# Designing a minibinder for a Zn-ribbon OB-fold protein

The target was the Zn-ribbon domain-containing OB-fold protein from Oceanobacillus jeddahense.

Target sequence: MNIAISQCSNCQWEWVGEKQYCPKCLSDDYVIIESDGVGTVYSHTIIHAAPDKYKNLAPYTIALVDMTEKIRLSTRSLNESISIGDTVQITEIKNGAYIVDKVES

Starting binder: GNEDEYEKVVSWMAKELVKLGIESKEEAEQIAKQFINNLLEMGFSMKEVRPYAKEMIENIKAQAAQ

A model of the two together, with the target as the first chain:
């Protein structure tokens, strides 16, 4: 899915999610840039046991994903076999968490 | 009530990310907060989050040693 990236017009800081002000310089002058939601896995860790609510989803992976040169996101991967350097796509945003899946080549 | 531990883990993780090549402290703090908040929203306590934050940092260090 596509996602919106905010870019501060004053300091060029970038962020995801709704914010009234730039988190770096507090300017309210920013623009919205559309991203295709594709990124590259920078690092990951495997969650072997989850709280009861998510118990049936373990094991699963939390991955840091590079979306742009300026934005790295923490995500949850639907595919437990992702590796560093894999291309992933955002498929869902759930309760403020980004869900990704590996892109077929 | 894990607010004091939250700030400690955010600060620690952000410092480690800067050492590992993240360009700015502000970017490193954003990444750390997103990582920790993701696990908190899944129902983990801060005691459960801390080992995973440490493991993520160790995985990045292992990559950088290559």
């Amino acid at each position: 899915m596509n996602i919106a990236i905010s870019q501060c017009s004053n300091c060029q800081w970038e962020w995801v999610g709704e914010k009234q002000y730039c988190p770096k310089c507090l300017s309210d002058d920013y623009v919205i840039i559309e991203s295709d939601g594709v990124g590259t896995v920078y690092s990951h860790t495997i969650i072997h046991a989850a709280p009861d609510k998510y118990k049936n989803l373990a094991p699963y992976t939390i991955a840091l994903v590079d979306m742009t040169e300026k934005i790295r996101l923490s995500t949850r991967s639907l595919n437990e076999s992702i590796s560093i350097g894999d291309t992933v796509q955002i498929t869902e945003i759930k309760n403020g968490a980004y869900i990704v899946d590996k892109v077929e080549s | 009530g894990n607010e004091d531990e939250y700030e400690k883990v955010v600060s620690w993780m952000a410092k480690e990310l800067v050492k590992l090549g993240i360009e700015s402290k502000e970017e490193a703090e954003q990444i750390a907060k997103q990582f920790i908040n993701n696990l908190l929203e899944m129902g983990f306590s801060m005691k459960e989050v801390r080992p995973y934050a440490k493991e993520m940092i160790e995985n990045i260090k292992a990559q950088a040693a290559q």

All structures and binding effects described here were predicted by computation, and none was measured.

## The binder's second and third helices

The first candidate, E27M in helix 2, had a neutral predicted effect. The starting design could not be placed on the target with confidence. Met27 was modelled against target Lys70, but that contact brought no overall gain, so the starting design remained the incumbent.

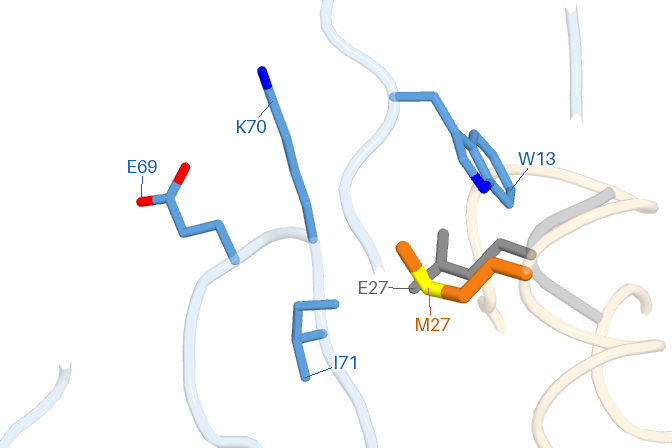
E27M near target Trp13, Glu69, Lys70 and Ile71, with the old side chain gray, the new one orange and target residues blue. Only one of the repeated predictions is pictured each time, with dashes for its possible hydrogen bonds; only those that persist from model to model count as bonds in the text.

Q34N, further along helix 2, also left the prediction about where it was. The edit kept the amide and shortened its reach by a carbon. The binding arrangement was uncertain with either residue.

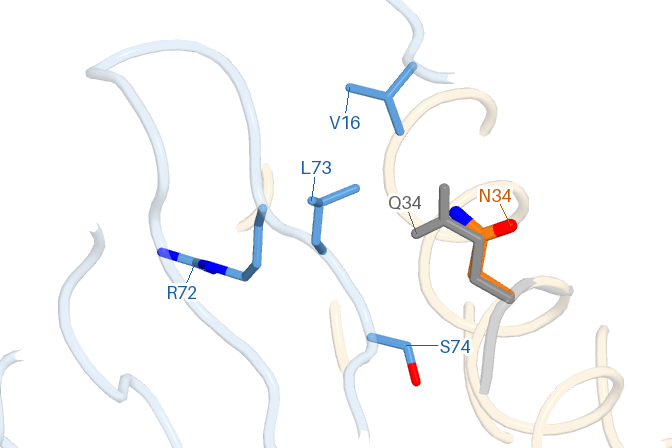
Q34N with target Val16, Arg72, Leu73 and Ser74.

For E26L, the predicted effect was again neutral. Replacing an acid with a hydrophobic side chain near the start of helix 2 still left the binder without a reliable placement.

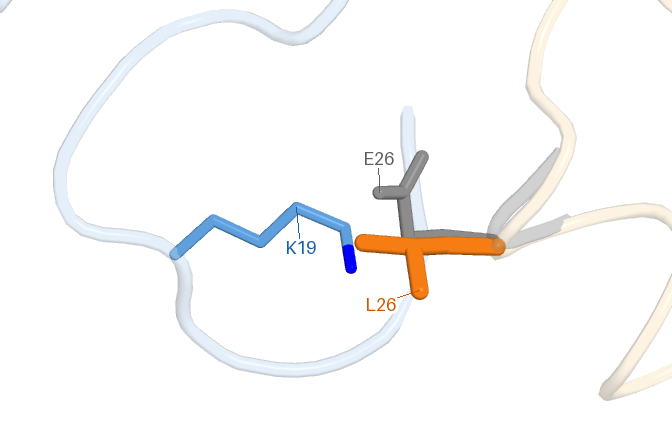
E26L near target Lys19, with the old binder laid onto the new pose.

N59T in helix 3 made no appreciable predicted difference. It exchanged an amide for a small, branched alcohol, and neither version docked convincingly enough to interpret contacts.

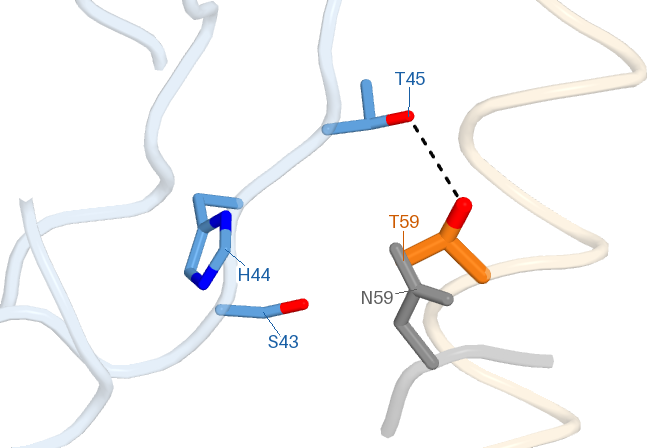
N59T with target Ser43, His44 and Thr45.

## The connecting loop and the face of helix 3

F44H, in the loop between helices 2 and 3, had a strongly positive predicted effect and became the incumbent. Where the Phe44 design had lacked a dependable pose, binder His44 rested against target Pro51 and hydrogen-bonded to target Tyr60. Histidine offers a flat ring as phenylalanine does, but adds nitrogens that can donate or accept a hydrogen bond. That combination probably helped fix the binder in one orientation.

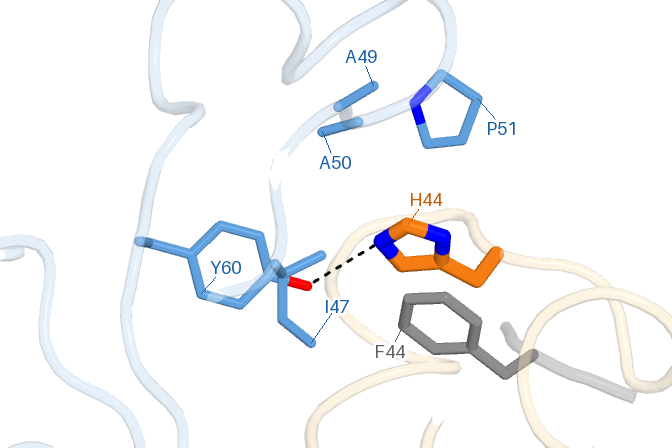
F44H with target Ile47, Ala49, Ala50, Pro51 and Tyr60.

The predicted effect of M56K in helix 3 was strongly negative. Met56 had lain across target Ser43, His44, Thr45, Ile62 and Leu64. Lys56 still touched Leu64 and made hydrogen bonds to Ser43, Thr45 and the Ile62 backbone, but the broad packing was gone. Binder Asn59 took over a hydrogen bond to target Thr45 from binder Glu55, and the backbone of binder Ile31 lost its bond to target Ser74. The new polar contacts likely could not repay the cost of burying a charge on this partly hydrophobic patch.

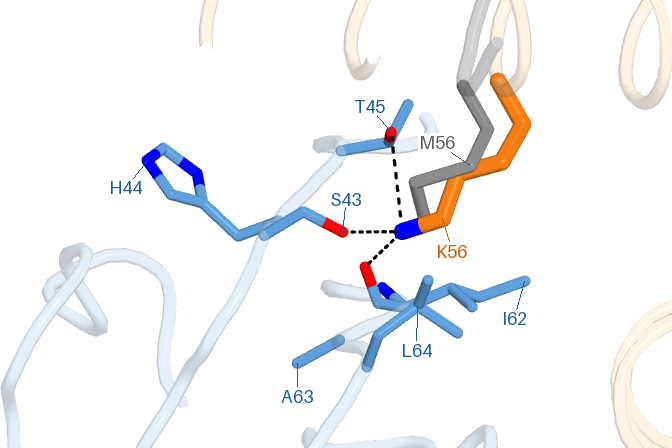
M56K with target Ser43, His44, Thr45, Ile62, Ala63 and Leu64.

## Helix 2 opposite target Arg76

With E41Q the predicted effect was positive, and the edit joined F44H in the incumbent. Glu41 had formed a salt bridge with target Arg76, while touching and hydrogen-bonding to target Asn95. Gln41 instead lay against Arg76, hydrogen-bonded to it, and bonded to the Asn95 backbone. Giving up a salt bridge can pay: an amide is cheaper to strip of water than a carboxylate, and it can donate hydrogen bonds as well as accept them. Either property may have helped here.

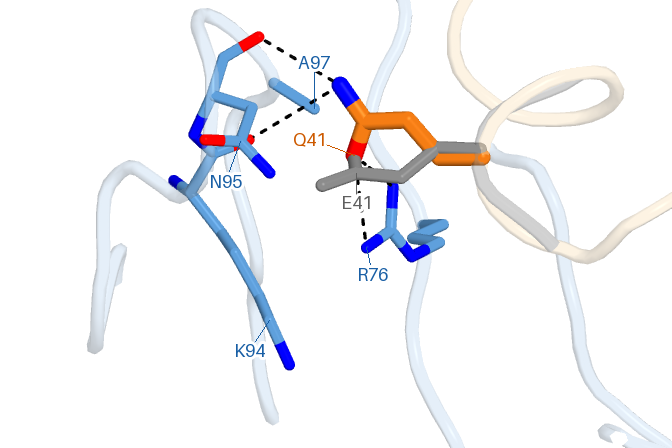
E41Q with target Arg76, Lys94, Asn95 and Ala97.

N38G, a helical turn earlier, produced a large negative predicted effect. Asn38 had both touched and hydrogen-bonded to target Arg76, whereas glycine kept no lasting contact. Binder Gln41 lost its hold on Arg76 too, and the Ile31 backbone bond to target Ser74 disappeared. Binder Ile31 and Ile60 found new packing on target Leu64 and Ser43, respectively, without rescuing the result. Asn38 seemed to support a wider polar network, although glycine's tendency to loosen helices could also have contributed.

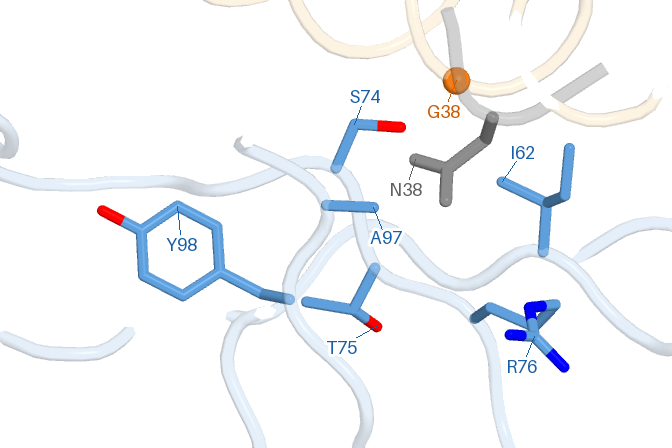
N38G with target Ile62, Ser74, Thr75, Arg76, Ala97 and Tyr98.

Q41A was also strongly negative in the prediction. In place of glutamine's bonds to target Arg76 and the Asn95 backbone, alanine only grazed target Tyr54 and Asn95. Binder Asn38 switched its hydrogen bond from Arg76 to target Ser74, while binder Ile31 and Gln34 lost their contacts with that serine. Alanine is uncharged too, so removing the charge was evidently not enough. The position appeared to need glutamine's reach and polar tip.

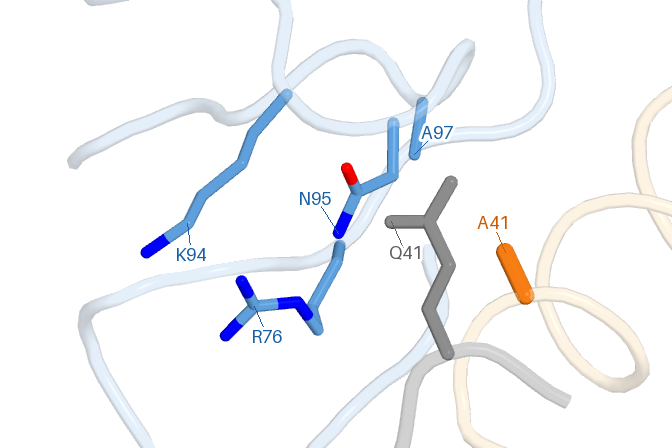
Q41A with target Arg76, Lys94, Asn95 and Ala97.

## Along the length of helix 2

E26D came out neutral in its predicted effect and was not kept. Glu26 had made a salt bridge with target Lys19 and touched target Pro23, and the shorter aspartate retained only the proline contact. The salt bridge apparently contributed little, as is common for ion pairs near water.

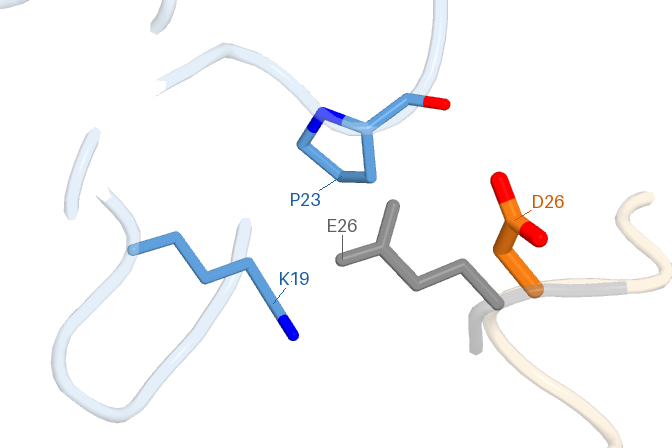
E26D with target Lys19 and Pro23.

I31F had a sharply negative predicted effect. Ile31 had sat against target Arg72, with its backbone hydrogen-bonded to target Ser74. With phenylalanine, the binder could no longer be placed reliably. A side-chain edit leaves the backbone groups available, so the bulkier ring may have obstructed the close approach or disturbed the binder's own packing. The uncertain structure could not settle which.

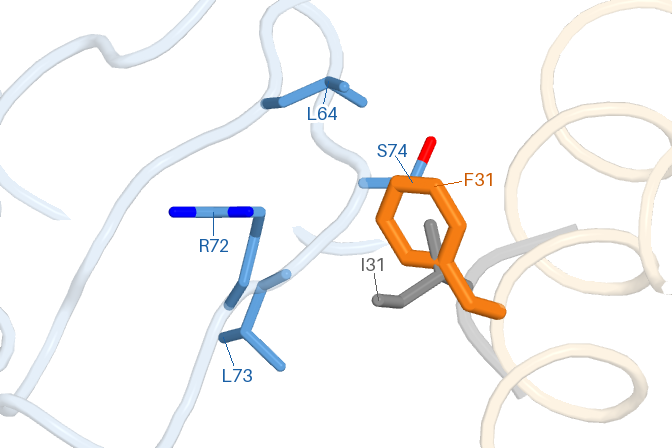
I31F with target Leu64, Arg72, Leu73 and Ser74.

The prediction was essentially unchanged by L39I, and leucine stayed. Both isomers contacted target Ile47 and Ile62. Nearby, the backbone of binder Asn38 gained a hydrogen bond to target Arg76 and binder His44 gained one to the target Ala49 backbone, while binder Gln41 stopped packing against Arg76. This hydrophobic site seemed to accept either branching pattern.

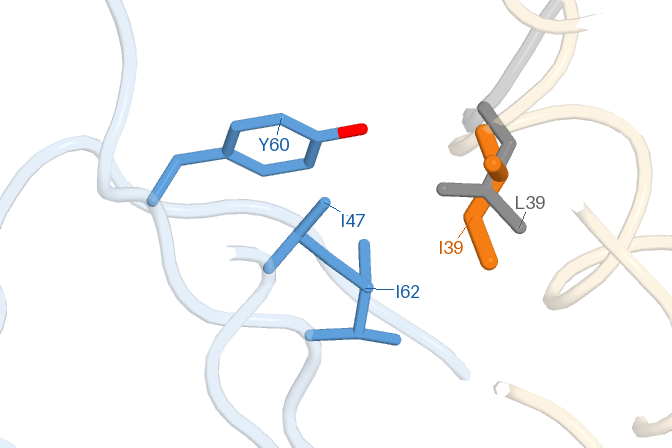
L39I with target Ile47, Tyr60 and Ile62.

Reversing a charge with E27K gave a neutral predicted effect, so the incumbent stood. Glu27 had only brushed target Trp13, Lys70, Ile71 and Arg72. Lys27 leaned on Trp13 and hydrogen-bonded to the Lys70 backbone, and binder Glu23 gained a salt bridge with Arg72. These additions brought no net benefit, suggesting that this edge of the interface mattered little.

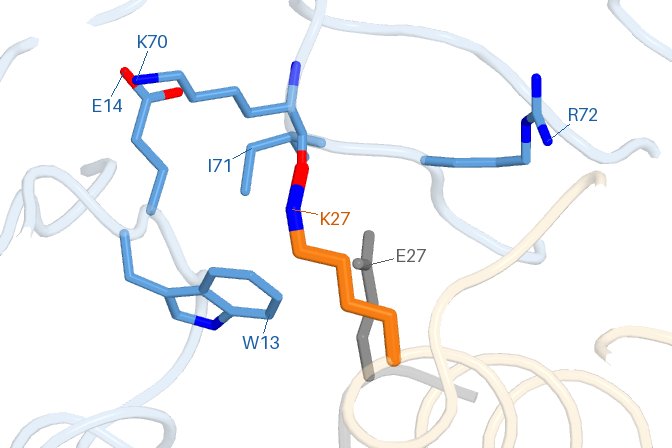
E27K with target Trp13, Glu14, Lys70, Ile71 and Arg72.

## The patches around target Ile47 and Trp13

For H44I in the binder's loop, the predicted effect was negative and large. Isoleucine preserved the contact with target Pro51 but could not hydrogen-bond to target Tyr60. Further away, binder Asn38 lost its bond to target Arg76, and binder Ile31 and Gln34 lost their contacts with target Ser74. Phenylalanine and isoleucine both fared much worse than histidine here, which pointed to the polar ring as the useful feature.

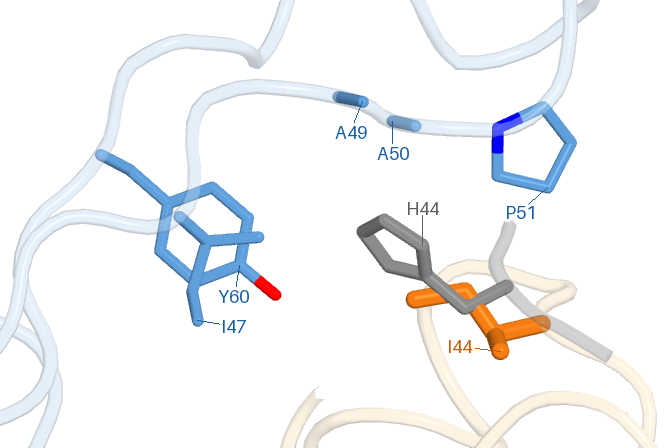
H44I with target Ile47, Ala49, Ala50, Pro51 and Tyr60.

E27D made no real predicted difference and was set aside. Aspartate settled against target Trp13, where glutamate had made only glancing contact. Shortening the acid appeared to matter as little as reversing its charge.

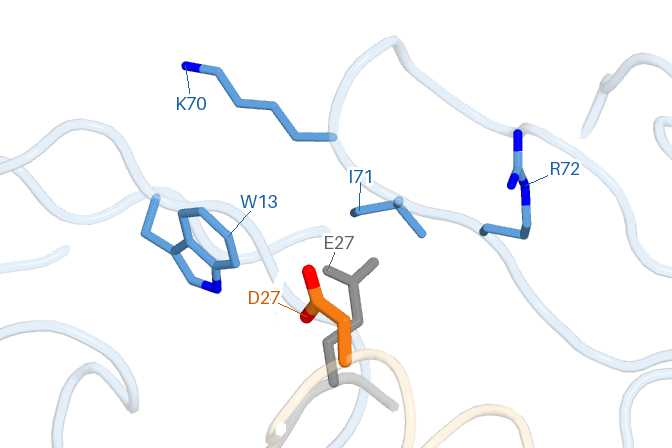
E27D with target Trp13, Lys70, Ile71 and Arg72.

Y52H in helix 3 had a positive predicted effect and was carried into the incumbent. Tyr52 and His52 both rested on target Ile47, so the contacts did not explain the gain. The smaller, more polar ring may have fitted more comfortably, but that remained a guess.

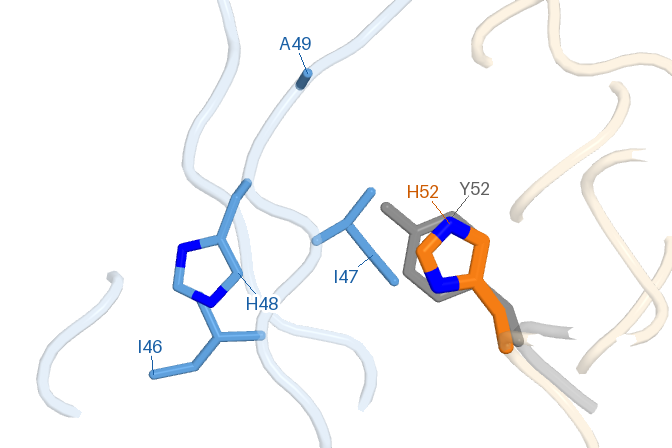
Y52H with target Ile46, Ile47, His48 and Ala49.

When E27M was tried on this incumbent, its predicted effect was neutral once more. Methionine replaced glutamate's light touches with packing on target Trp13 and Lys70, while binder Ile22 lost contact with target Arg72. As with lysine and aspartate, closer contact at position 27 brought no advantage, and glutamate stayed.

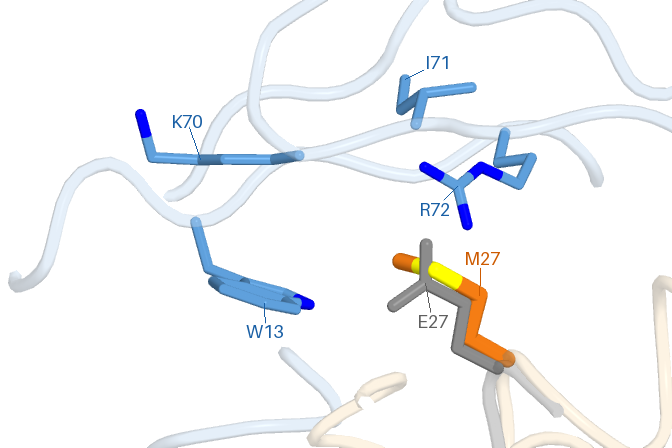
E27M with target Trp13, Lys70, Ile71 and Arg72.

## What this target wants from a binder

The best design carried E41Q/F44H/Y52H. Its predicted effect relative to the start was strongly positive, and its interface was modelled with confidence.

Final binder: GNEDEYEKVVSWMAKELVKLGIESKEEAEQIAKQFINNLLQMGHSMKEVRPHAKEMIENIKAQAAQ

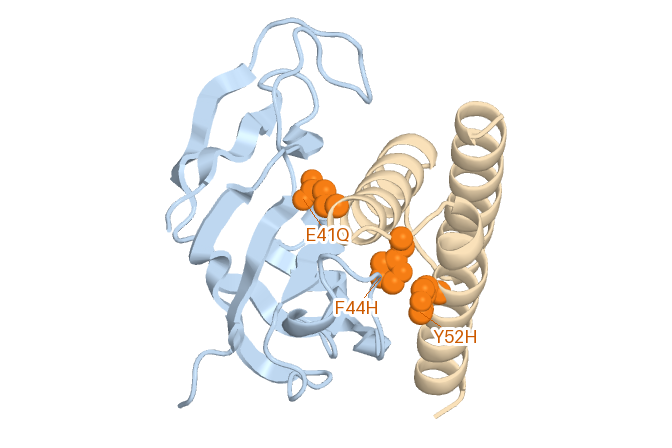
The final complex, with the target pale blue, the binder pale orange and the side chains that differ from the start shown as orange spheres.

The predictions favored a hydrophobic center flanked by well-placed polar groups. In the center, binder Met56 covered the target strands around Thr45, Ile62 and Leu64, and leucine or isoleucine at binder position 39 met target Ile47 and Ile62. Binder Phe35 and Met42 added packing on target Thr45/Ile62 and Tyr54/Leu57/Tyr60, respectively, although neither was edited.

Around that center, the predictions favored histidine at binder position 44, against target Pro51 and Tyr60, and neutral amides at 38 and 41, facing target Arg76. Histidine was preferred to tyrosine at 52 for reasons that stayed unclear. Binder Ile31 was worth keeping, and its backbone bond to target Ser74 went missing in several of the most damaging candidates.

The changes to avoid, by these predictions, were a lysine at 56, a bulky ring at 31, stripping back the side chains at 38 or 41, and a purely hydrophobic residue at 44. Positions 26 and 27 tolerated every replacement tried, and neither extra contacts nor salt bridges there were a good guide to predicted binding.